User: How can a nanobody grip a site where exposed nonpolar side chains on a helix lie among charged groups, beside a strand whose backbone can form hydrogen bonds? The target is a bacterial response regulatory domain-containing protein.

Target sequence: MDGKHVVLVGHCGPDSFILTHAVRSAVPDAHVSLNTDEKQLWQSPADLLLVNRVLDGWYEDDSGLRLIREARKRGVPAMLISNFPEAQTEAEQAGASPGFGKSEVRSDKARRAIRSALGLEESGDADA

Starting nanobody: QVQLQESGGGSVQPGGSLTLSCAASGYTFSDLSFGWFRQAPGKENEGVAAIWSSGGRTTYADSVKGRFTISRDNAKDTVYLRMNSLKPEDTAIYYCASARIDSVTGGVSLYWGQGTQVTVSS

Predicted structure:
Amino acid sequence: MDGKHVVLVGHCGPDSFILTHAVRSAVPDAHVSLNTDEKQLWQSPADLLLVNRVLDGWYEDDSGLRLIREARKRGVPAMLISNFPEAQTEAEQAGASPGFGKSEVRSDKARRAIRSALGLEESGDADA
Amino acid sequence: QVQLQESGGGSVQPGGSLTLSCAASGYTFSDLSFGWFRQAPGKENEGVAAIWSSGGRTTYADSVKGRFTISRDNAKDTVYLRMNSLKPEDTAIYYCASARIDSVTGGVSLYWGQGTQVTVSS
Repeated sequence: MDGKHVVLVGHCGPDSFILTHAVRSAVPDAHVSLNTDEKQLWQSPADLLLVNRVLDGWYEDDSGLRLIREARKRGVPAMLISNFPEAQTEAEQAGASPGFGKSEVRSDKARRAIRSALGLEESGDADA
Repeated sequence: QVQLQESGGGSVQPGGSLTLSCAASGYTFSDLSFGWFRQAPGKENEGVAAIWSSGGRTTYADSVKGRFTISRDNAKDTVYLRMNSLKPEDTAIYYCASARIDSVTGGVSLYWGQGTQVTVSS
């Protein structure tokens, strides 16, 4: 069984490194890739997009929320990575799965959010 | 295959300093990004610092900003973590990690060292 494909959208290199670790801690066999170019974002299937609120890379604009709305239109699961609660609320209203902030990347909240967005909720896994 | 070897761990009193080293081999060093992670007893593994392959862009955990410095020496294929003003809560196993990003697919591969113990106690 091939693992899930998680795409890190618009993150700087050091943050992408830390986020890759978080994704693989949550889903050990996940395939993680970094996207920095909007033209290439939609060319490959993804099971989940982790979208930075302020995009770093070659995008139409720097808005992660715009890409959340685009992911919804395309039926691609996505969440926003932001410490701003209002931004997270706006992303969820646009159809995103609940996201987390960079300050929470090590948390059980982040792990559960990633697994839930991928449809990997498991009974009895409350402590991890 | 990227291979990483940490060194420089040890015991130090609060307020002291240590420098960790991570020697890398098995791939073009200048194309790799590196990070230091740590795991304290009973805690989750946390990212401490990272340094990007191009331009030397860095990031730090809030708990270590101003005290820790990540750097790289491309001539020696080595990454460093200089740790100053050490506190008991810095006690952990410190791991060097590297990221290789495939230029065609964007795929991220992570490689890990074996870890080196840092103990801060009076």

Advisor: It has to bury nonpolar surface without leaving polar groups stranded. The structures and binding effects here are computed rather than measured, so they may be mistaken. Numbering is sequential along each chain, not by an antibody scheme. Mutations are always in the binder, and each trial is compared with the parent, the best design so far.

User: Does F34L+S109I strengthen or weaken the complex?

Advisor: It is predicted to weaken it. In the parent, binder F34 in CDR1 only grazes target F17, and binder S109 in CDR3 grazes target R24. The variant has no reliable pose, and such marginal contacts do not explain the loss.

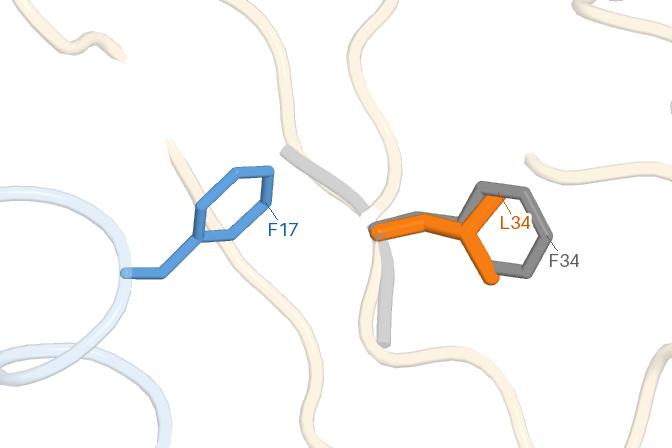
F34L overlaid on the parent's pose near target F17, with the old side chain gray, the new one orange and target residues blue. Dashes in these pictures mark polar contacts in a single prediction; some don't hold up in repeat predictions, and the text doesn't count them.

User: Does S98N+T105E+L110R compromise recognition of the target?

Advisor: Yes, predicted recognition suffers. Of these CDR3 residues, L110 does most, resting against target F17, T20 and H21, while the others skim target F17 and S33. Arginine may bring charge into a nonpolar contact, but the variant cannot be placed with confidence.

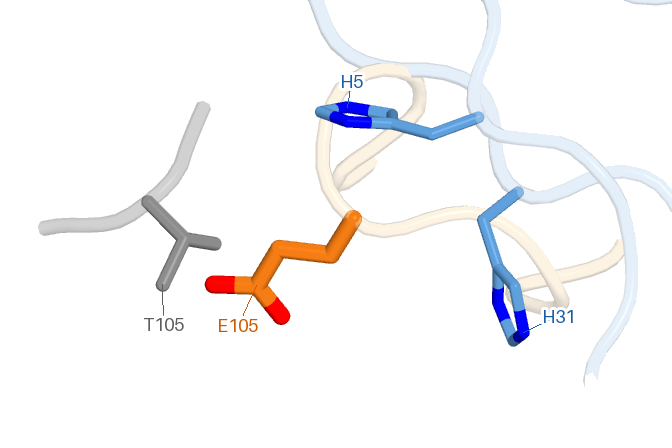
T105E overlaid on the parent's pose, with target H5 and H31.

User: What is the impact of G35D+L110Y on binding strength?

Advisor: Predicted binding strength decreases. Binder G35 in CDR1 lies at the edge of target F17, where a carboxylate could be costly to bury, and tyrosine may be too large for the space binder L110 fills. Without a dependable pose, both remain inferences.

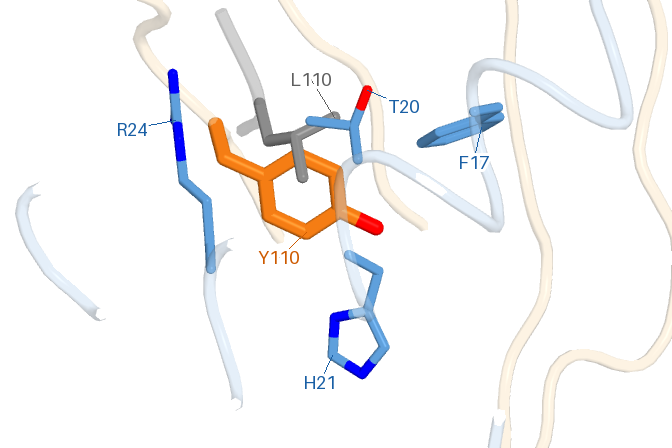
L110Y overlaid on the parent's pose, with target F17, T20, H21 and R24.

User: Does W52L+I101F strengthen the binder's hold?

Advisor: No, binding is expected to weaken, and the new pose is uncertain. Binder W52 in CDR2 covers target G13 and P14, whereas binder I101 in CDR3 has no steady contact. A flat ring suits glycine and proline surfaces, so its removal is a plausible cause.

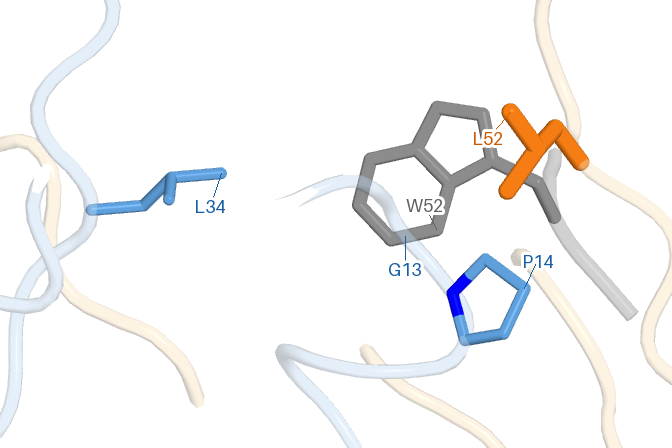
W52L with target G13, P14 and L34.

User: Is A50V+A99L a gain, a loss or neutral for binding?

Advisor: A predicted gain, and it becomes the parent. In CDR2, A50 touches only target P14, while valine also reaches target F17 and I18. In CDR3, leucine keeps alanine's contact with target F17 and adds T20. Binder V108 also picks up target L34. The larger nonpolar groups probably fill gaps along the helix, though their separate shares are unknown.

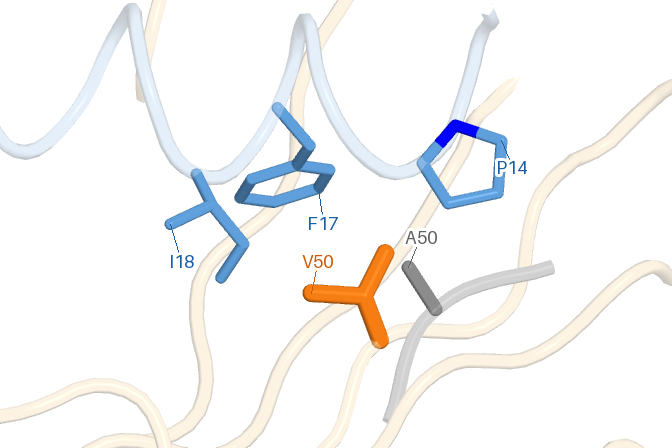
A50V with target P14, F17 and I18.

User: Does G106R+V108I+S109T make the complex stronger or weaker?

Advisor: Stronger, by prediction, and all three carry forward. This part of CDR3 pairs backbone to backbone with target V32 and L34. Binder R106 preserves that pairing and adds a hydrogen bond to the target L34 backbone. Binder I108 keeps valine's hydrogen bonds and its packing against target V32 and S33, trading target L34 for T20. Binder T109 has no steady contact, so the other two seem likelier contributors.

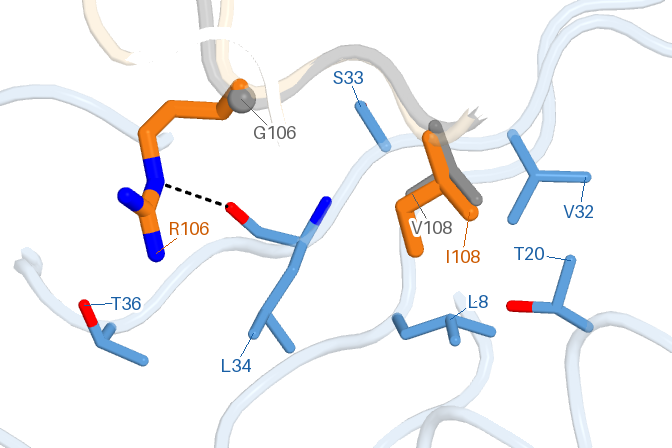
V108I and G106R with target T20, V32, S33 and L34.

User: Is recognition compromised by T59F?

Advisor: No, predicted recognition improves, making this the parent. Threonine at this CDR2 position touches target P14, whereas phenylalanine lies against target I18. The ring presumably buries more of the helix's nonpolar face than a small polar side chain can.

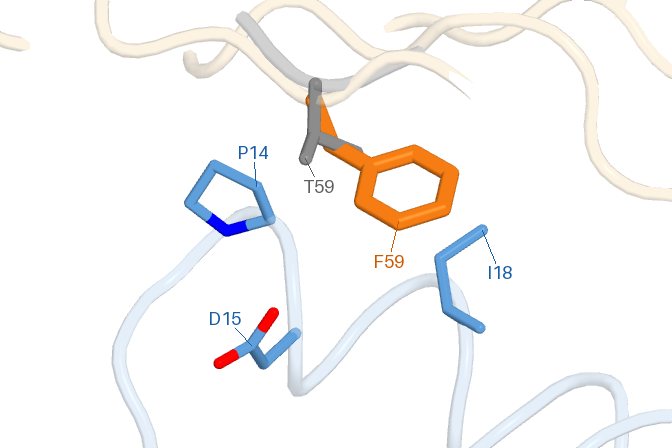
T59F with target P14, D15 and I18.

User: How does F34L+R57L+F59R affect binding strength?

Advisor: Computed binding strength falls sharply. In CDR2, L57 still touches target P14 but lacks arginine's salt bridge to target D56. Binder R59 keeps target I18, pairs with D15 and meets the like-charged K102. Binder W52 loses target F17, and binder I108 loses its backbone hydrogen bond to target R24, while binder position 34 remains marginal. No single cause stands out, but a new salt bridge does not rescue the combination.

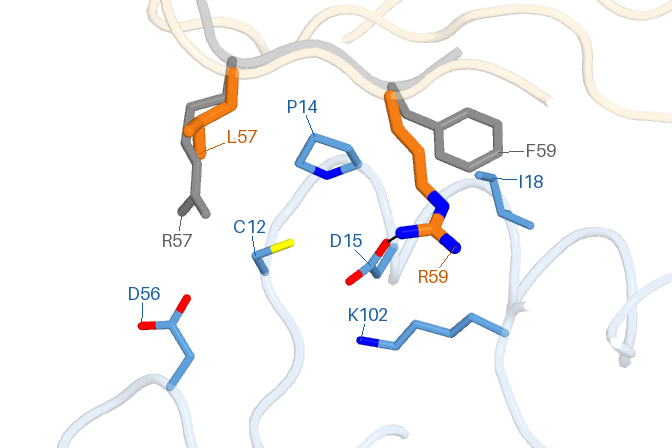
F59R and R57L with target P14, D15, I18, D56 and K102.

User: Does S98N+L110F tighten the hold on the target?

Advisor: No, predicted binding gets much weaker, with no trustworthy pose. Binder L110 fits against target F17 and T20, while binder S98 hardly reaches that ring. Phenylalanine is nonpolar too, so shape may matter at 110, although S98N could also be responsible.

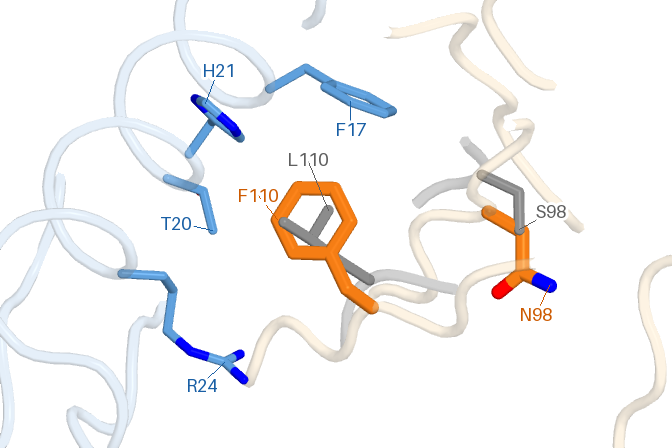
L110F and S98N with target F17, T20, H21 and R24.

User: Label W52L+T58M+R106V as gain, loss or neutral.

Advisor: A large predicted loss, and the pose is unresolved. In the parent, binder W52 spans target G13, P14 and F17, and binder T58 just brushes target P14. Leucine probably covers less of that surface, and valine's side chain cannot supply arginine's extra hydrogen bond to target L34.

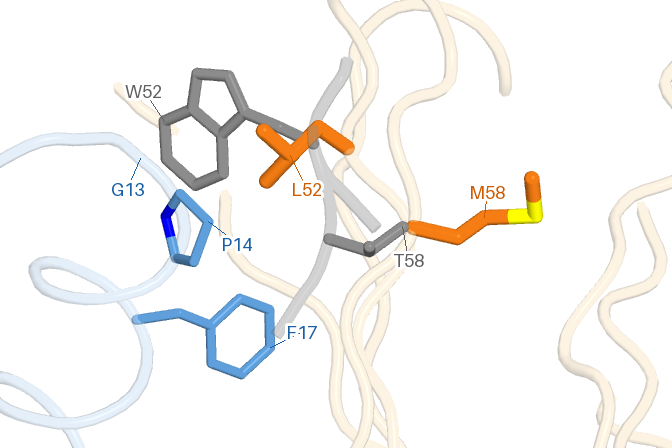
W52L and T58M with target G13, P14 and F17.

User: Does W52Y+T58P strengthen or weaken the complex?

Advisor: It greatly weakens the modelled complex. Tyrosine retains target G13 and P14 but misses F17, and proline makes no steady contact. Binder F37, V50 and R57 lose target H21, I18 and P14 respectively, though binder F59, I108 and L110 gain contacts. The smaller ring, or proline's constraint on CDR2, may shift the fit.

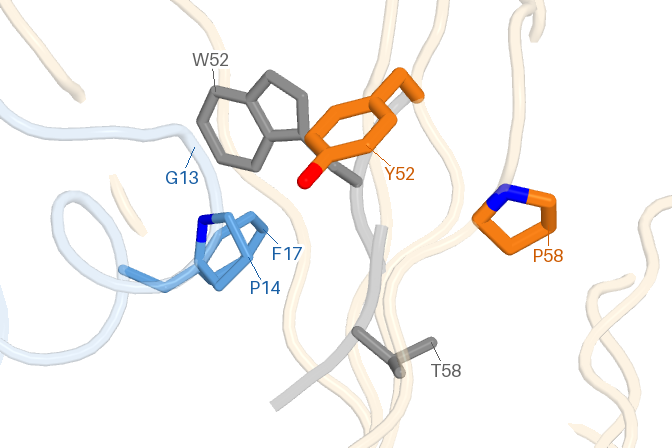
W52Y and T58P with target G13, P14 and F17.

User: Does I101T impair recognition?

Advisor: Yes, recognition is predicted to worsen. Binder I101 only brushes target L34, and threonine has no lasting contact. That small difference hardly explains the result, though isoleucine might help shape CDR3.

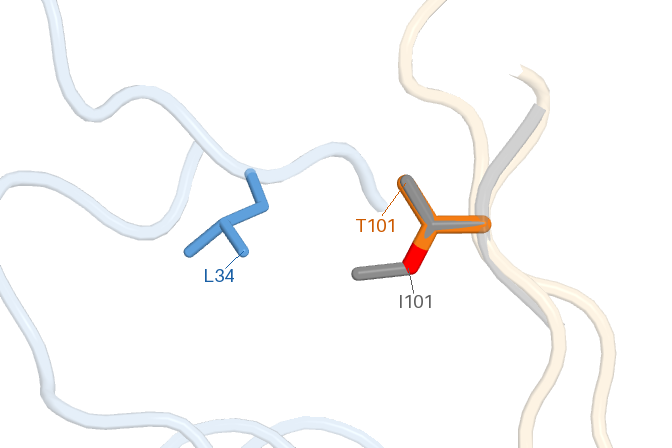
I101T with target L34.

User: Identify the impact of L99S+G107R on binding strength.

Advisor: Predicted strength is about the same, so the parent stays. Binder S99 still touches target F17. Binder G107 skims target V32 and S33, whereas arginine lies against target H31 and hydrogen bonds to it. Elsewhere, binder L110 gains target H21 and binder W52 loses target F17, so gains and losses may cancel.

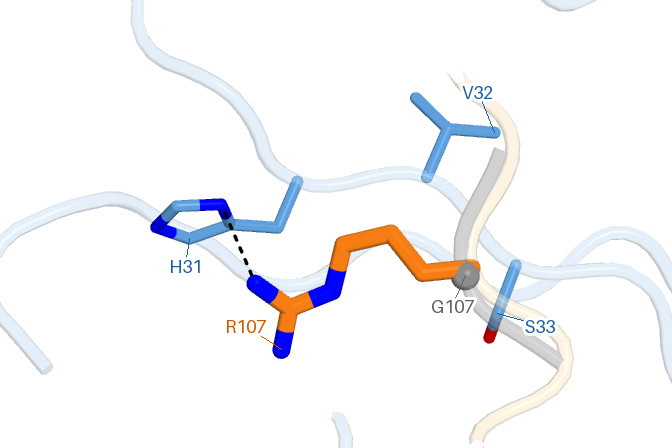
G107R with target H31, V32 and S33.

User: Does G35V+I108E give the binder a firmer hold?

Advisor: No, binding is expected to be far weaker, and no reliable pose emerges. Binder I108 nestles among target T20, V32 and S33, where glutamate would probably pay heavily for shedding water. Valine replacing binder G35 might also crowd target F17.

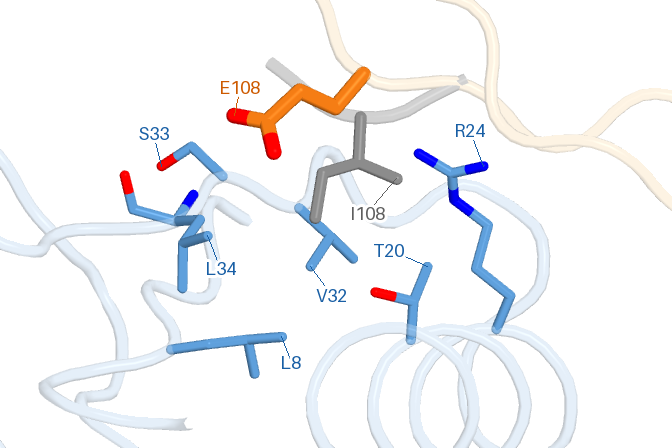
I108E overlaid on the parent's pose, with target T20, R24, V32 and S33.

User: Does S33H+R57G count as gain, loss or neutral?

Advisor: A computed gain, and both mutations join the parent. In CDR1, histidine touches target F17, as serine does. Glycine gives up arginine's salt bridge to target D56 and most of its contact with target P14. Histidine may cover target F17 better, or glycine may relax CDR2, but the contacts do not settle it.

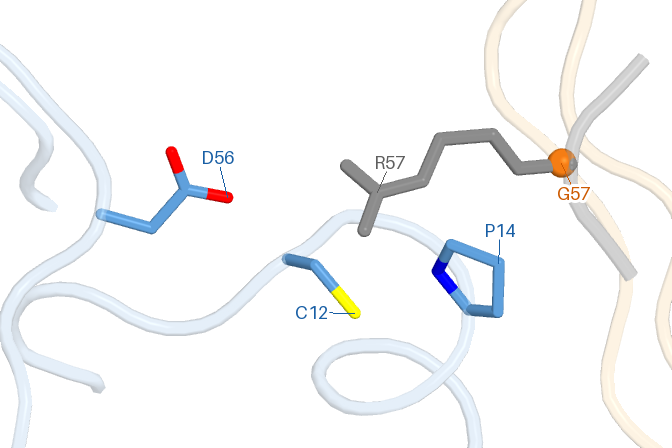
R57G with target C12, P14 and D56.

User: Is the complex stronger or weaker with G57N+A97Y+I108K?

Advisor: Much weaker in the prediction, with an uncertain pose. Binder A97 in CDR3 already meets target F17, so tyrosine may not fit, and lysine puts charge where binder I108 packs against target T20 and V32. Binder G57 has little contact to lose. None of the three is isolated.

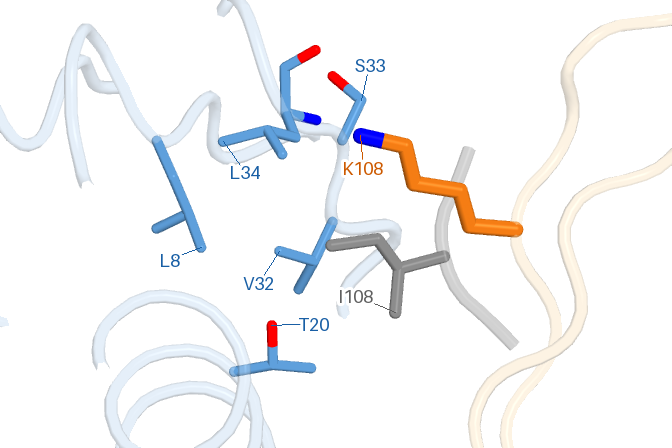
I108K overlaid on the parent's pose, with target T20, V32, S33 and L34.

User: Does H33I compromise recognition?

Advisor: Yes, predicted recognition suffers badly. Isoleucine still touches target F17, but binder W52 loses that residue, and binder F37 and V50 lose target I18. New contacts from binder F59 to target P14 and binder I108 to target L34 do not compensate. A bulky branched side chain may seat the helix less well than histidine's flat ring.

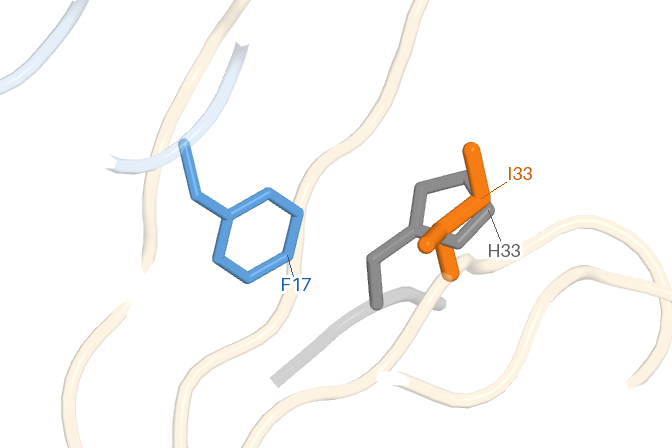
H33I with target F17.

User: What does V50A+L99A do to binding strength?

Advisor: Predicted strength drops steeply. Binder A50 keeps only target P14, giving up F17 and I18. Binder A99 still touches target F17, but binder H33 no longer does. Since serine at 99 is tolerated alongside G107R, position 50 may matter more, though it is never changed alone.

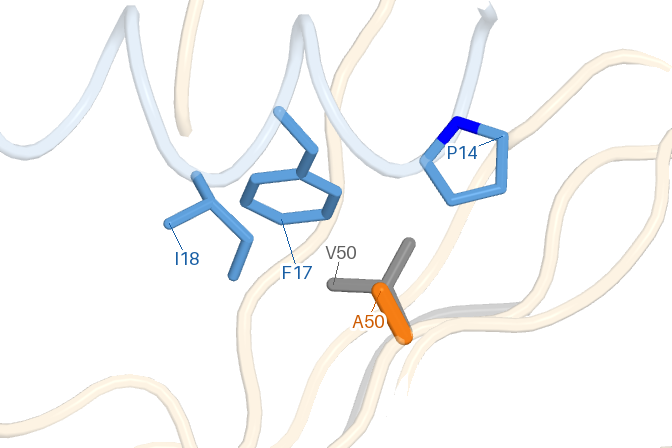
V50A with target P14, F17 and I18.

User: Which design is best overall?

Advisor: The one carrying S33H+A50V+R57G+T59F+A99L+G106R+V108I+S109T. It is predicted to bind far better than the start, with a confidently modelled interface.

Final sequence: QVQLQESGGGSVQPGGSLTLSCAASGYTFSDLHFGWFRQAPGKENEGVAVIWSSGGGTFYADSVKGRFTISRDNAKDTVYLRMNSLKPEDTAIYYCASLRIDSVTRGITLYWGQGTQVTVSS

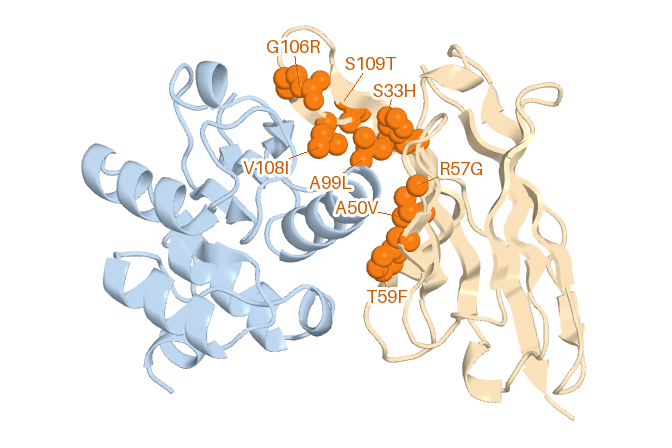
The final complex, with the target pale blue, the binder pale orange and side chains that differ from the start as orange spheres.

User: What does this target want from a binder?

Advisor: The predictions favor a snug, largely nonpolar cradle around target F17, built from binder H33, F37, V50, W52, A97, L99 and L110. They favor histidine at 33, valine at 50, tryptophan at 52 over target G13 and P14, and phenylalanine at 59 against target I18. Along the strand, they favor backbone pairing from binder R106 and I108 to target L34 and V32, with an aliphatic side chain at 108. In the framework, binder N45 and W112 meet target H21, and binder E46 forms a salt bridge with target R106.

The predictions disfavor isoleucine at binder position 33 and threonine at 101. Judging only from combined mutations, they also disfavor charge at 108 or 110, aromatic rings at 97 or 110, a smaller residue at 50 or 52, and replacing glycine at 35. Overall, they favor close packing around the helix over salt bridges at its edge.